The surface covered by the binder was a patch of helices and loops on an MGMT family protein from Glutamicibacter, with charged side chains set among hydrophobic ones. The binder was a helical miniprotein of 63 residues.

Target sequence: MTDAAAPSQLDYVQAVYQLAQLIPPGAVLSYGDIAELLGSGGPRQVGKAMSAAPSGTPWWRVLRADGNIAEPLRPRASEHWDSEQLAQPGRRVDMKKLRWNPTPSQWEKIDILRLSLGNPKMSELDDQL

Starting binder: QRLPGETFAEYFNRRFNSEEYLRYLDPGSPAGKQLKRDEDEIDEILTRAAQGEPAEKIFADLQ

Co-folded model of the target and the binder:
Amino acid sequence: MTDAAAPSQLDYVQAVYQLAQLIPPGAVLSYGDIAELLGSGGPRQVGKAMSAAPSGTPWWRVLRADGNIAEPLRPRASEHWDSEQLAQPGRRVDMKKLRWNPTPSQWEKIDILRLSLGNPKMSELDDQL
Amino acid sequence: QRLPGETFAEYFNRRFNSEEYLRYLDPGSPAGKQLKRDEDEIDEILTRAAQGEPAEKIFADLQ
Repeated sequence: MTDAAAPSQLDYVQAVYQLAQLIPPGAVLSYGDIAELLGSGGPRQVGKAMSAAPSGTPWWRVLRADGNIAEPLRPRASEHWDSEQLAQPGRRVDMKKLRWNPTPSQWEKIDILRLSLGNPKMSELDDQL
Repeated sequence: QRLPGETFAEYFNRRFNSEEYLRYLDPGSPAGKQLKRDEDEIDEILTRAAQGEPAEKIFADLQ
């Protein structure tokens, strides 16, 4: 079988950053949500990528499932959260309320990232196991 | 798993109300314990990066 090149750690890392860039102000995803949308990896791999995120990556929109973030980042995250109406000062983000619900055009952009990793488009996902 | 005719977008949205997702969040379950371990490790990685440690060193230590 001719194998399409498996995504490298570097290619996956760039996909994490690009997906994070798609999250609009006022919305969030968990580390696990990013992996699920990309179609591969897990929360640990996403978190590793985020630790080296380039300037301009909206890292405050990528959180733990409970809406929190690492303590040293919390003061800066709280400023962003307040400005984007994600959380009041001193509070964590309500992930159930504020989780990103992509528009159809945003889903198309997610599919581009999935294809770049060798994953099927979401519209073409086979749900058989 | 997705329902017949359900888009992945609809599945993703419905997933957050599923028993599977509730188990994922439950720190008493195996999936929830694994999630907590992964996210605690992510917190450690981000803390060390914020303190200025190079990514190569952080990842080597966490092999």

All structures and binding effects described here were computed, and none was measured. Each mutant was built on, and compared with, the best design so far, called the reference.

The binder was first altered by leucine in place of Ala55, a helix 4 residue with no steady target contact. Its predicted grip tightened, and this mutant became the reference. Leu55 lay against the target's Ser51 and Ala52, probably covering surface that a methyl group could not reach.

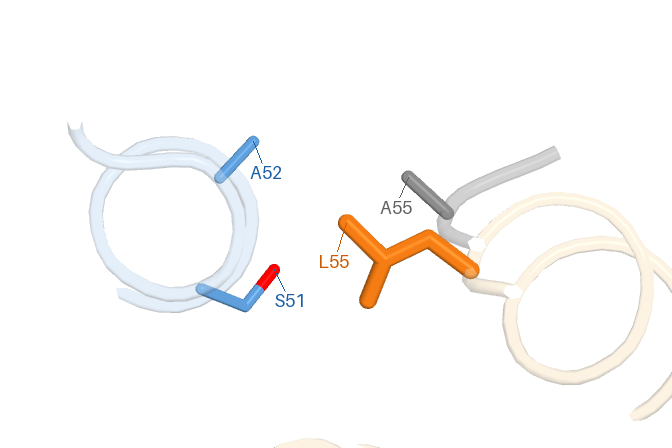
Leucine in place of Ala55 near Ser51 and Ala52, with the old side chain gray, the new one orange and target residues blue. In every panel, a dashed line is a polar contact in that particular model; the discussion ignores those that don't recur across predictions.

Tryptophan was tried in place of Ile42, which rested from helix 3 on the target's Tyr31, Arg44 and Gly47. In its presence, predicted binding appeared greatly diminished. No reliable pose emerged, so new contacts could not be assigned. The indole may have been too large for a spot so close to the target helix.

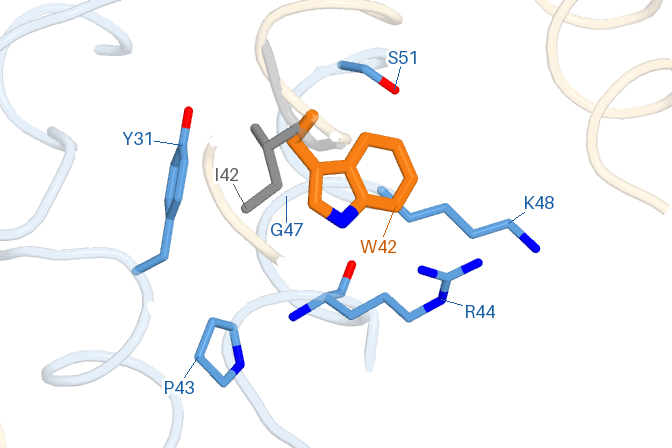
Tryptophan in place of Ile42, with target Tyr31, Arg44, Gly47 and their neighbours.

The next mutant had tyrosine in place of Phe8, glutamate in place of Ala9 and glutamine in place of Ile42. Phe8, in helix 1, had touched the target's Met122, Ser123 and Asp126, Ala9 its Trp107, and Ile42 the spot just described. Following these mutations, predicted binding was reduced. Tyr8 kept only Ser123, Glu9 met Asn101 instead, and Gln42 left Arg44 but hydrogen-bonded to the Gly47 backbone. Lost hydrophobic contact was a plausible cause, though no single mutation could be blamed.

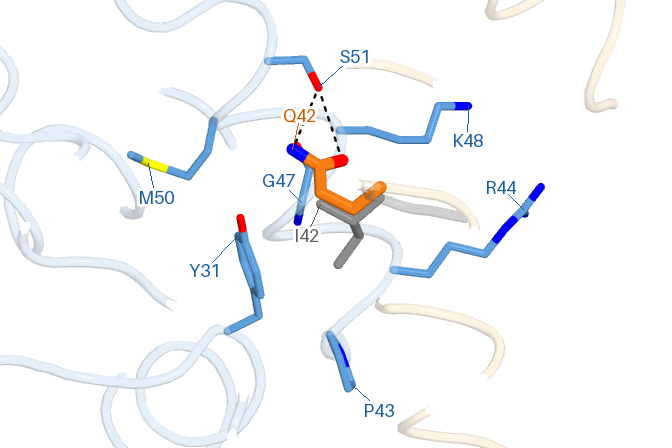
Glutamine in place of Ile42, with target Tyr31, Arg44, Gly47 and nearby residues.

Glutamine in place of Glu41 altered a helix 3 residue salt-bridged to the target's Arg44. Once it was introduced, the modelled interaction persisted essentially unaltered, and the reference stayed. Gln41 still lay along Arg44 and hydrogen-bonded to it, suggesting that a neutral polar partner sufficed.

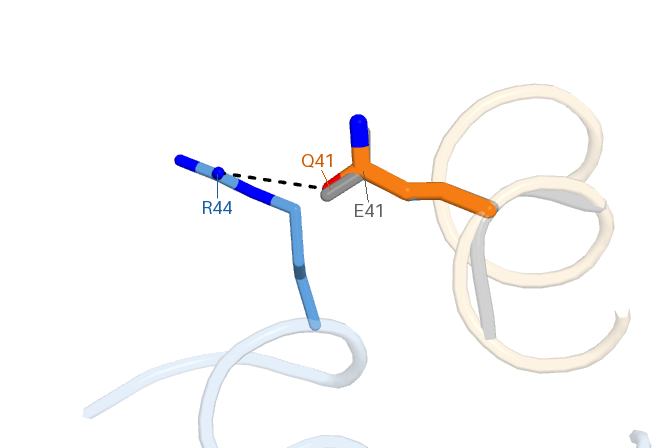
Glutamine in place of Glu41, beside target Arg44.

Leucine in place of Phe8 came with methionine in place of Leu35 and alanine in place of Glu39. Phe8 had lain on the target's Met122, Ser123 and Asp126, and Leu35 on its Pro43. Glu39, in helix 3, had held target Arg64 by a salt bridge and a backbone hydrogen bond, and also bonded to the Ala65 backbone. Of reference and mutant, the better predicted binder was the reference, by far. Leu8 touched Trp107 and Met122, Met35 only grazed Ala65, and Ala39 touched Arg64 without any polar bond. That missing network was a likely cause, although this mutant did not isolate it.

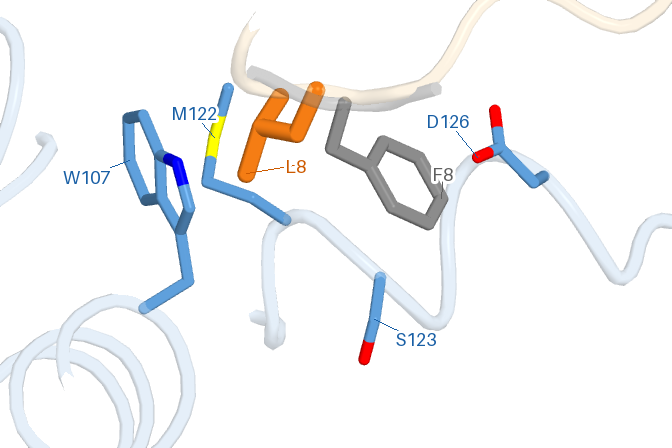
Leucine in place of Phe8, with target Trp107, Met122, Ser123 and Asp126.

Phenylalanine went in place of Asp38, which lay in helix 3 against the target's Pro43 and Arg44. Predicted affinity stayed about the same, and the mutation was not kept. The ring touched the same residues, so neither charge nor bulk seemed decisive here.

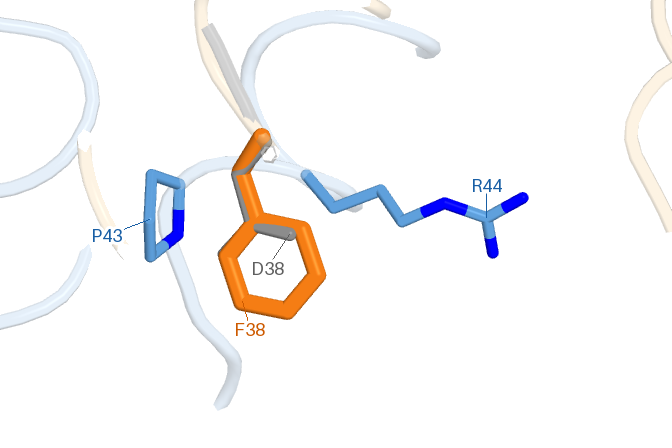
Phenylalanine in place of Asp38, beside target Pro43 and Arg44.

The binder was next altered by valine in place of Ala50, a helix 3 neighbour of the target's Pro72. Its modelled grip remained much as it was, as did the reference. Val50 also reached Leu73, but the added contact apparently counted for little.

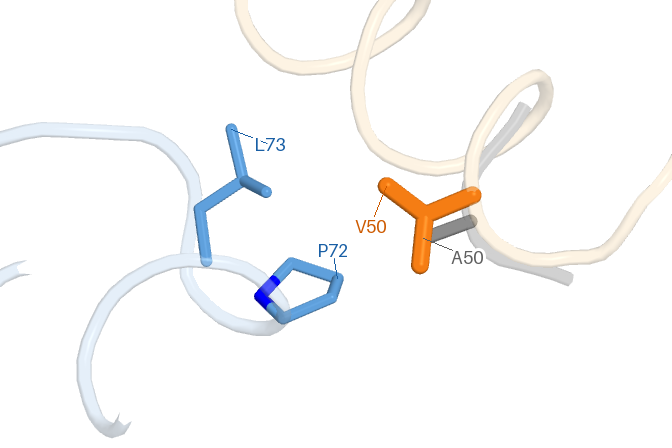
Valine in place of Ala50, beside target Pro72 and Leu73.

Tryptophan in place of Phe12 enlarged a helix 1 ring that touched the target's Glu36, Leu37, Trp107 and Met122. With it present, predicted binding appeared enhanced, and the mutant became the reference. Trp12 gave up Met122, kept the others and hydrogen-bonded to the backbone of target Trp100. The indole NH, a donor that phenylalanine lacks, probably explained the gain.

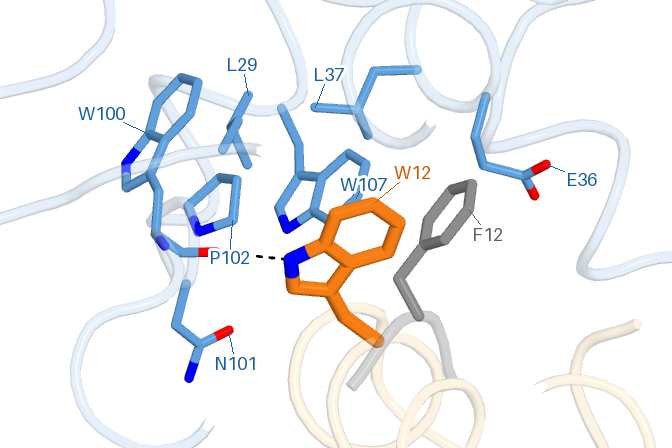
Tryptophan in place of Phe12, with target Glu36, Leu37, Trp100, Trp107 and their neighbours.

Valine was put in place of Glu39, the residue bonded to the target's Arg64 and Ala65. Following this mutation, computed binding was sharply reduced. Val39 still touched Arg64 but made no polar bonds, and the binder's Asp40 and Tyr21 lost their links to target Arg64 and Arg99. As with alanine, losing the carboxylate seemed costly, and new contacts near the binder's N-terminus did not compensate.

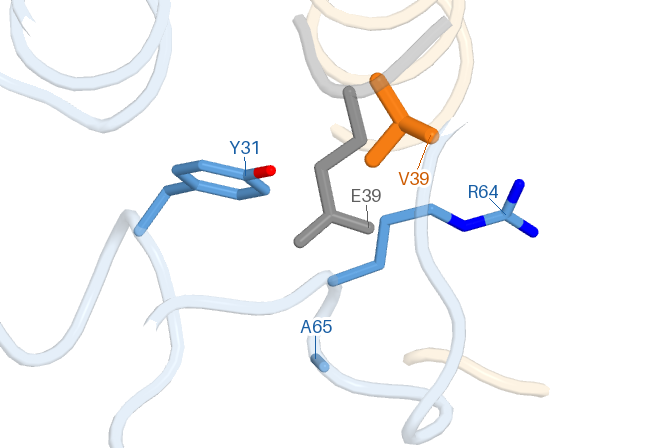
Valine in place of Glu39, with target Tyr31, Arg64 and Ala65.

Asparagine in place of Gln1 shortened a terminal residue that only brushed the target's Glu36. Once it was introduced, the predicted interaction held about level, and the reference stayed. Asn1 had no steady contact, so little was probably at stake.

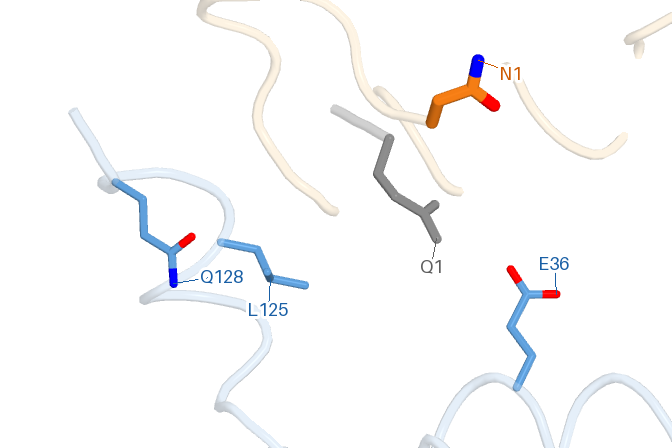
Asparagine in place of Gln1, with target Glu36, Leu125 and Gln128.

Another mutant combined isoleucine in place of Arg2, aspartate in place of Phe16 and phenylalanine in place of Leu46. Arg2, in the opening loop, had been salt-bridged to the target's Asp126. Phe16, in helix 1, had touched its Asp33 and Arg99, and Leu46, in helix 3, its Ser51, Ala70 and Leu73. Between reference and mutant, the better predicted binder was the mutant, and all three mutations were carried forward. Ile2 settled against Trp107 and Met122, Asp16 formed a salt bridge with Arg99, and Phe46 added Met50 to the leucine's partners. The binder's Trp12 meanwhile left Glu36 and Trp107. Better hydrophobic coverage and charge pairing may both have helped, but their shares could not be separated.

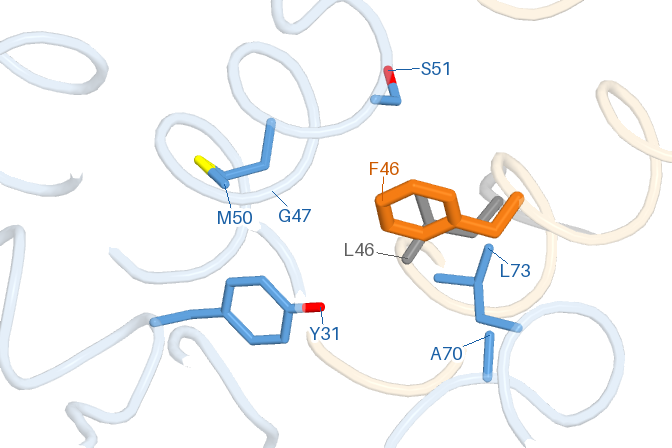
Phenylalanine in place of Leu46, with target Met50, Ser51, Ala70, Leu73 and nearby residues.

Valine went in place of Leu3, a loop residue without steady target contact. Predicted affinity hardly moved, and the mutation was not kept. Val3 also found no partner, consistent with a position outside the interface.

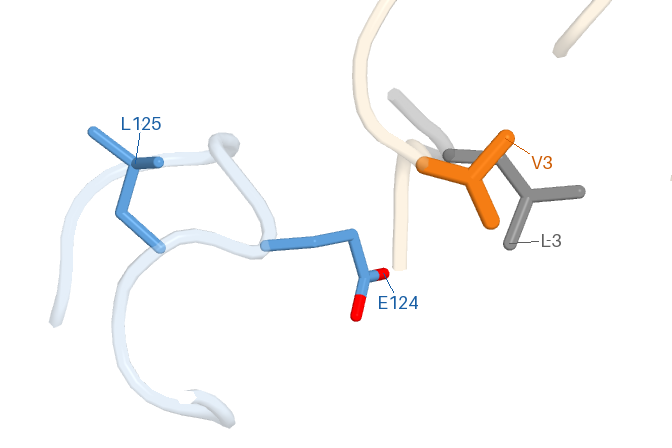
Valine in place of Leu3, with target Glu124 and Leu125.

The binder was then altered by glutamate in place of Asp38, threonine in place of Ile45 and isoleucine in place of Leu62. Asp38 had touched the target's Arg44, Ile45 had grazed its Lys48 and Ser51, and the backbone of Leu62, in helix 4, had bonded to Arg44. The predicted grip loosened. Glu38 touched Pro43 and bonded to the Arg44 backbone, Thr45 met Ser51, and Ile62 lost contact. Giving up the bond at position 62 may have mattered, but the contacts did not single out a cause.

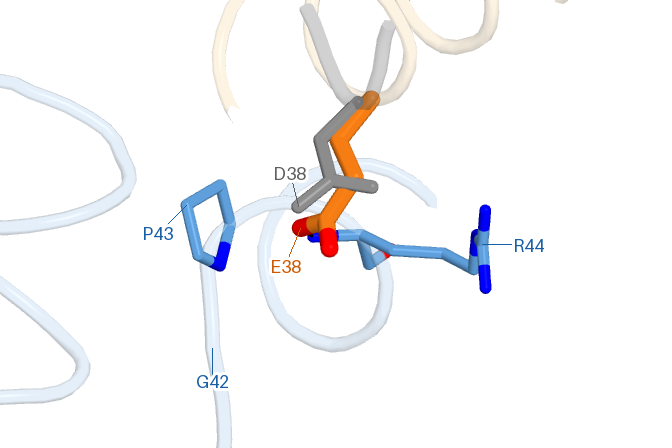
Glutamate in place of Asp38, with target Gly42, Pro43 and Arg44.

Alanine in place of Leu55 restored the starting residue where leucine had covered the target's Ser51 and Ala52. In its presence, modelled binding appeared diminished. Ala55 again made no steady contact, supporting the inference that this position needed leucine's reach.

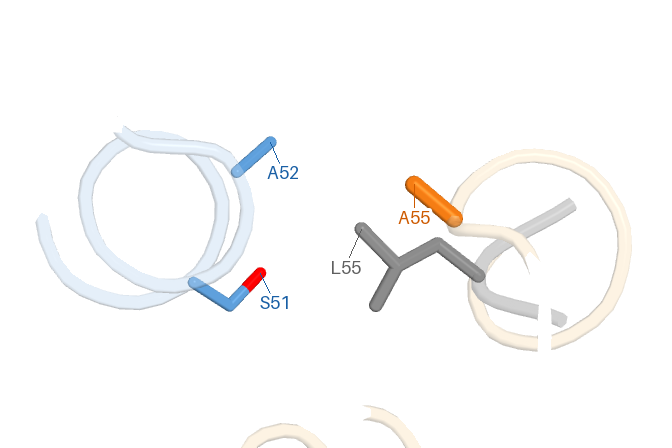
Alanine in place of Leu55, near target Ser51 and Ala52.

Methionine was tried in place of Leu3, which had no lasting hold on the target. Following the mutation, predicted binding was practically unaltered, and the reference stayed. Like valine, the longer side chain seemed to have nothing to engage.

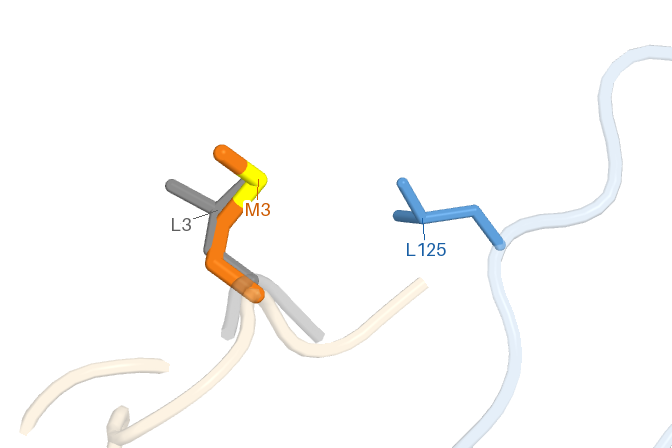
Methionine in place of Leu3, with target Leu125.

Isoleucine in place of Pro4 was combined with aspartate in place of Phe8 and aspartate in place of Leu62. Pro4 had no steady contact, Phe8 by now nestled among the target's Leu37, Asn101, Pro102, Trp107 and Met122, and Leu62 bonded to its Arg44. Once these were introduced, the computed interaction weakened. Ile4 skimmed Asp126, and Asp62 paired with Arg76 and His80 instead. Asp8 kept only Trp107 and sat near the like charge of target Asp111. Putting a carboxylate in a largely hydrophobic site was a likely, though not isolated, cause.

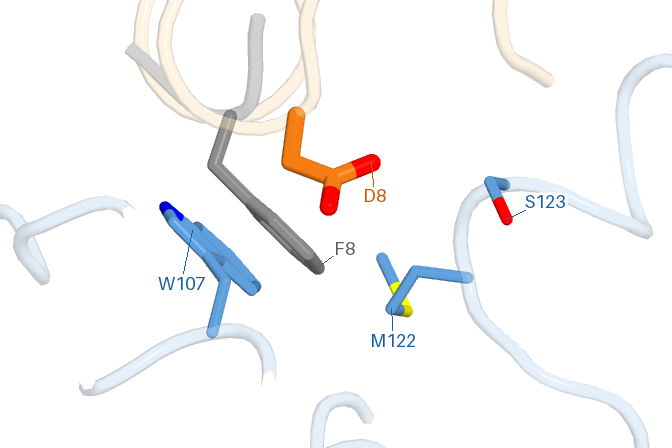
Aspartate in place of Phe8, with the old binder laid onto the new pose beside target Trp107, Met122 and Ser123.

Aspartate in place of Gly5 came with aspartate in place of Ile45 and arginine in place of Ala50. Gly5 had no steady contact, Ile45 lightly touched the target's Lys48 and Ser51, and Ala50 rested on its Pro72. Of reference and mutant, the reference was the better predicted binder. Asp5 remained unpartnered, Asp45 formed a salt bridge with Arg44, and Arg50 only brushed Ser51 and Leu73. The binder's Thr47 also left Pro72, and its Leu55 left Ser51, so the lost packing may have outweighed the new charge pair.

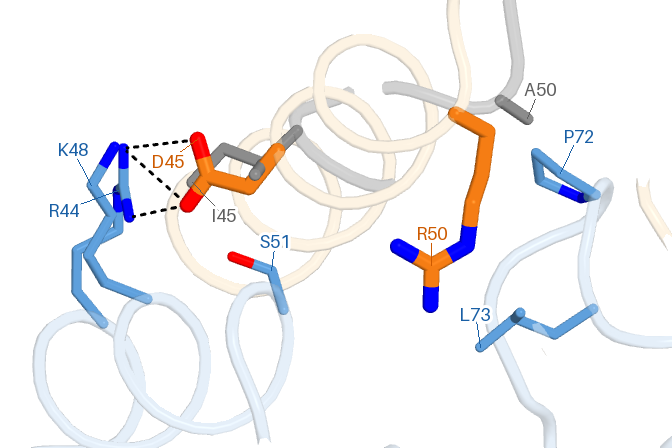
Aspartate in place of Ile45 and arginine in place of Ala50, with target Arg44, Lys48, Ser51, Pro72 and Leu73.

The best design overall carried Ile2, Trp12, Asp16, Phe46 and Leu55. It was predicted to bind far better than the starting binder, with a confidently modelled interface.

Final binder: QILPGETFAEYWNRRDNSEEYLRYLDPGSPAGKQLKRDEDEIDEIFTRAAQGEPLEKIFADLQ

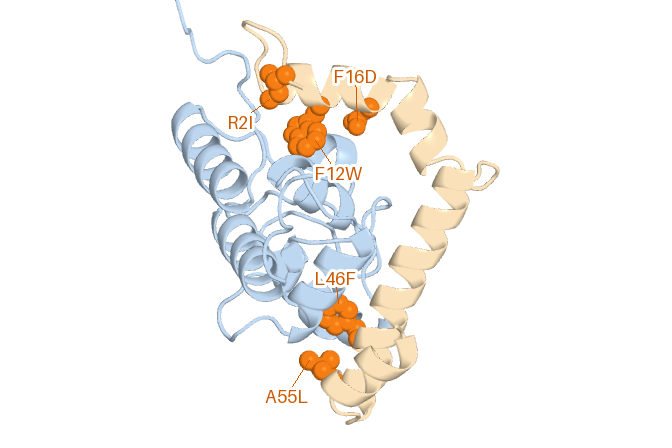
The final complex, with the target pale blue, the binder pale orange and side chains that differ from the start as orange spheres.

On helix 3, the predictions favored Glu39 facing the target's Arg64, alongside the binder's Asp40 and Asp43, and isoleucine at position 42 against target Tyr31 and Gly47. On helix 1 they favored tryptophan at position 12, bonded to the target's Trp100 backbone, and keeping Phe8 by its Trp107 and Met122, although Phe8 was never changed alone. On helix 4 they favored leucine at position 55, covering target Ser51 and Ala52. Hydrophobic Ile2, acidic Asp16 and aromatic Phe46 were favored as a set.

Binder positions 1, 3, 38, 41 and 50 tolerated the single mutations tried. The predictions argued against a nonpolar residue at 39, tryptophan at 42 and alanine at 55. Less certainly, since these came with other mutations, they also disfavored polar or charged residues at 8, 42, 45 and 50, and replacing Leu62.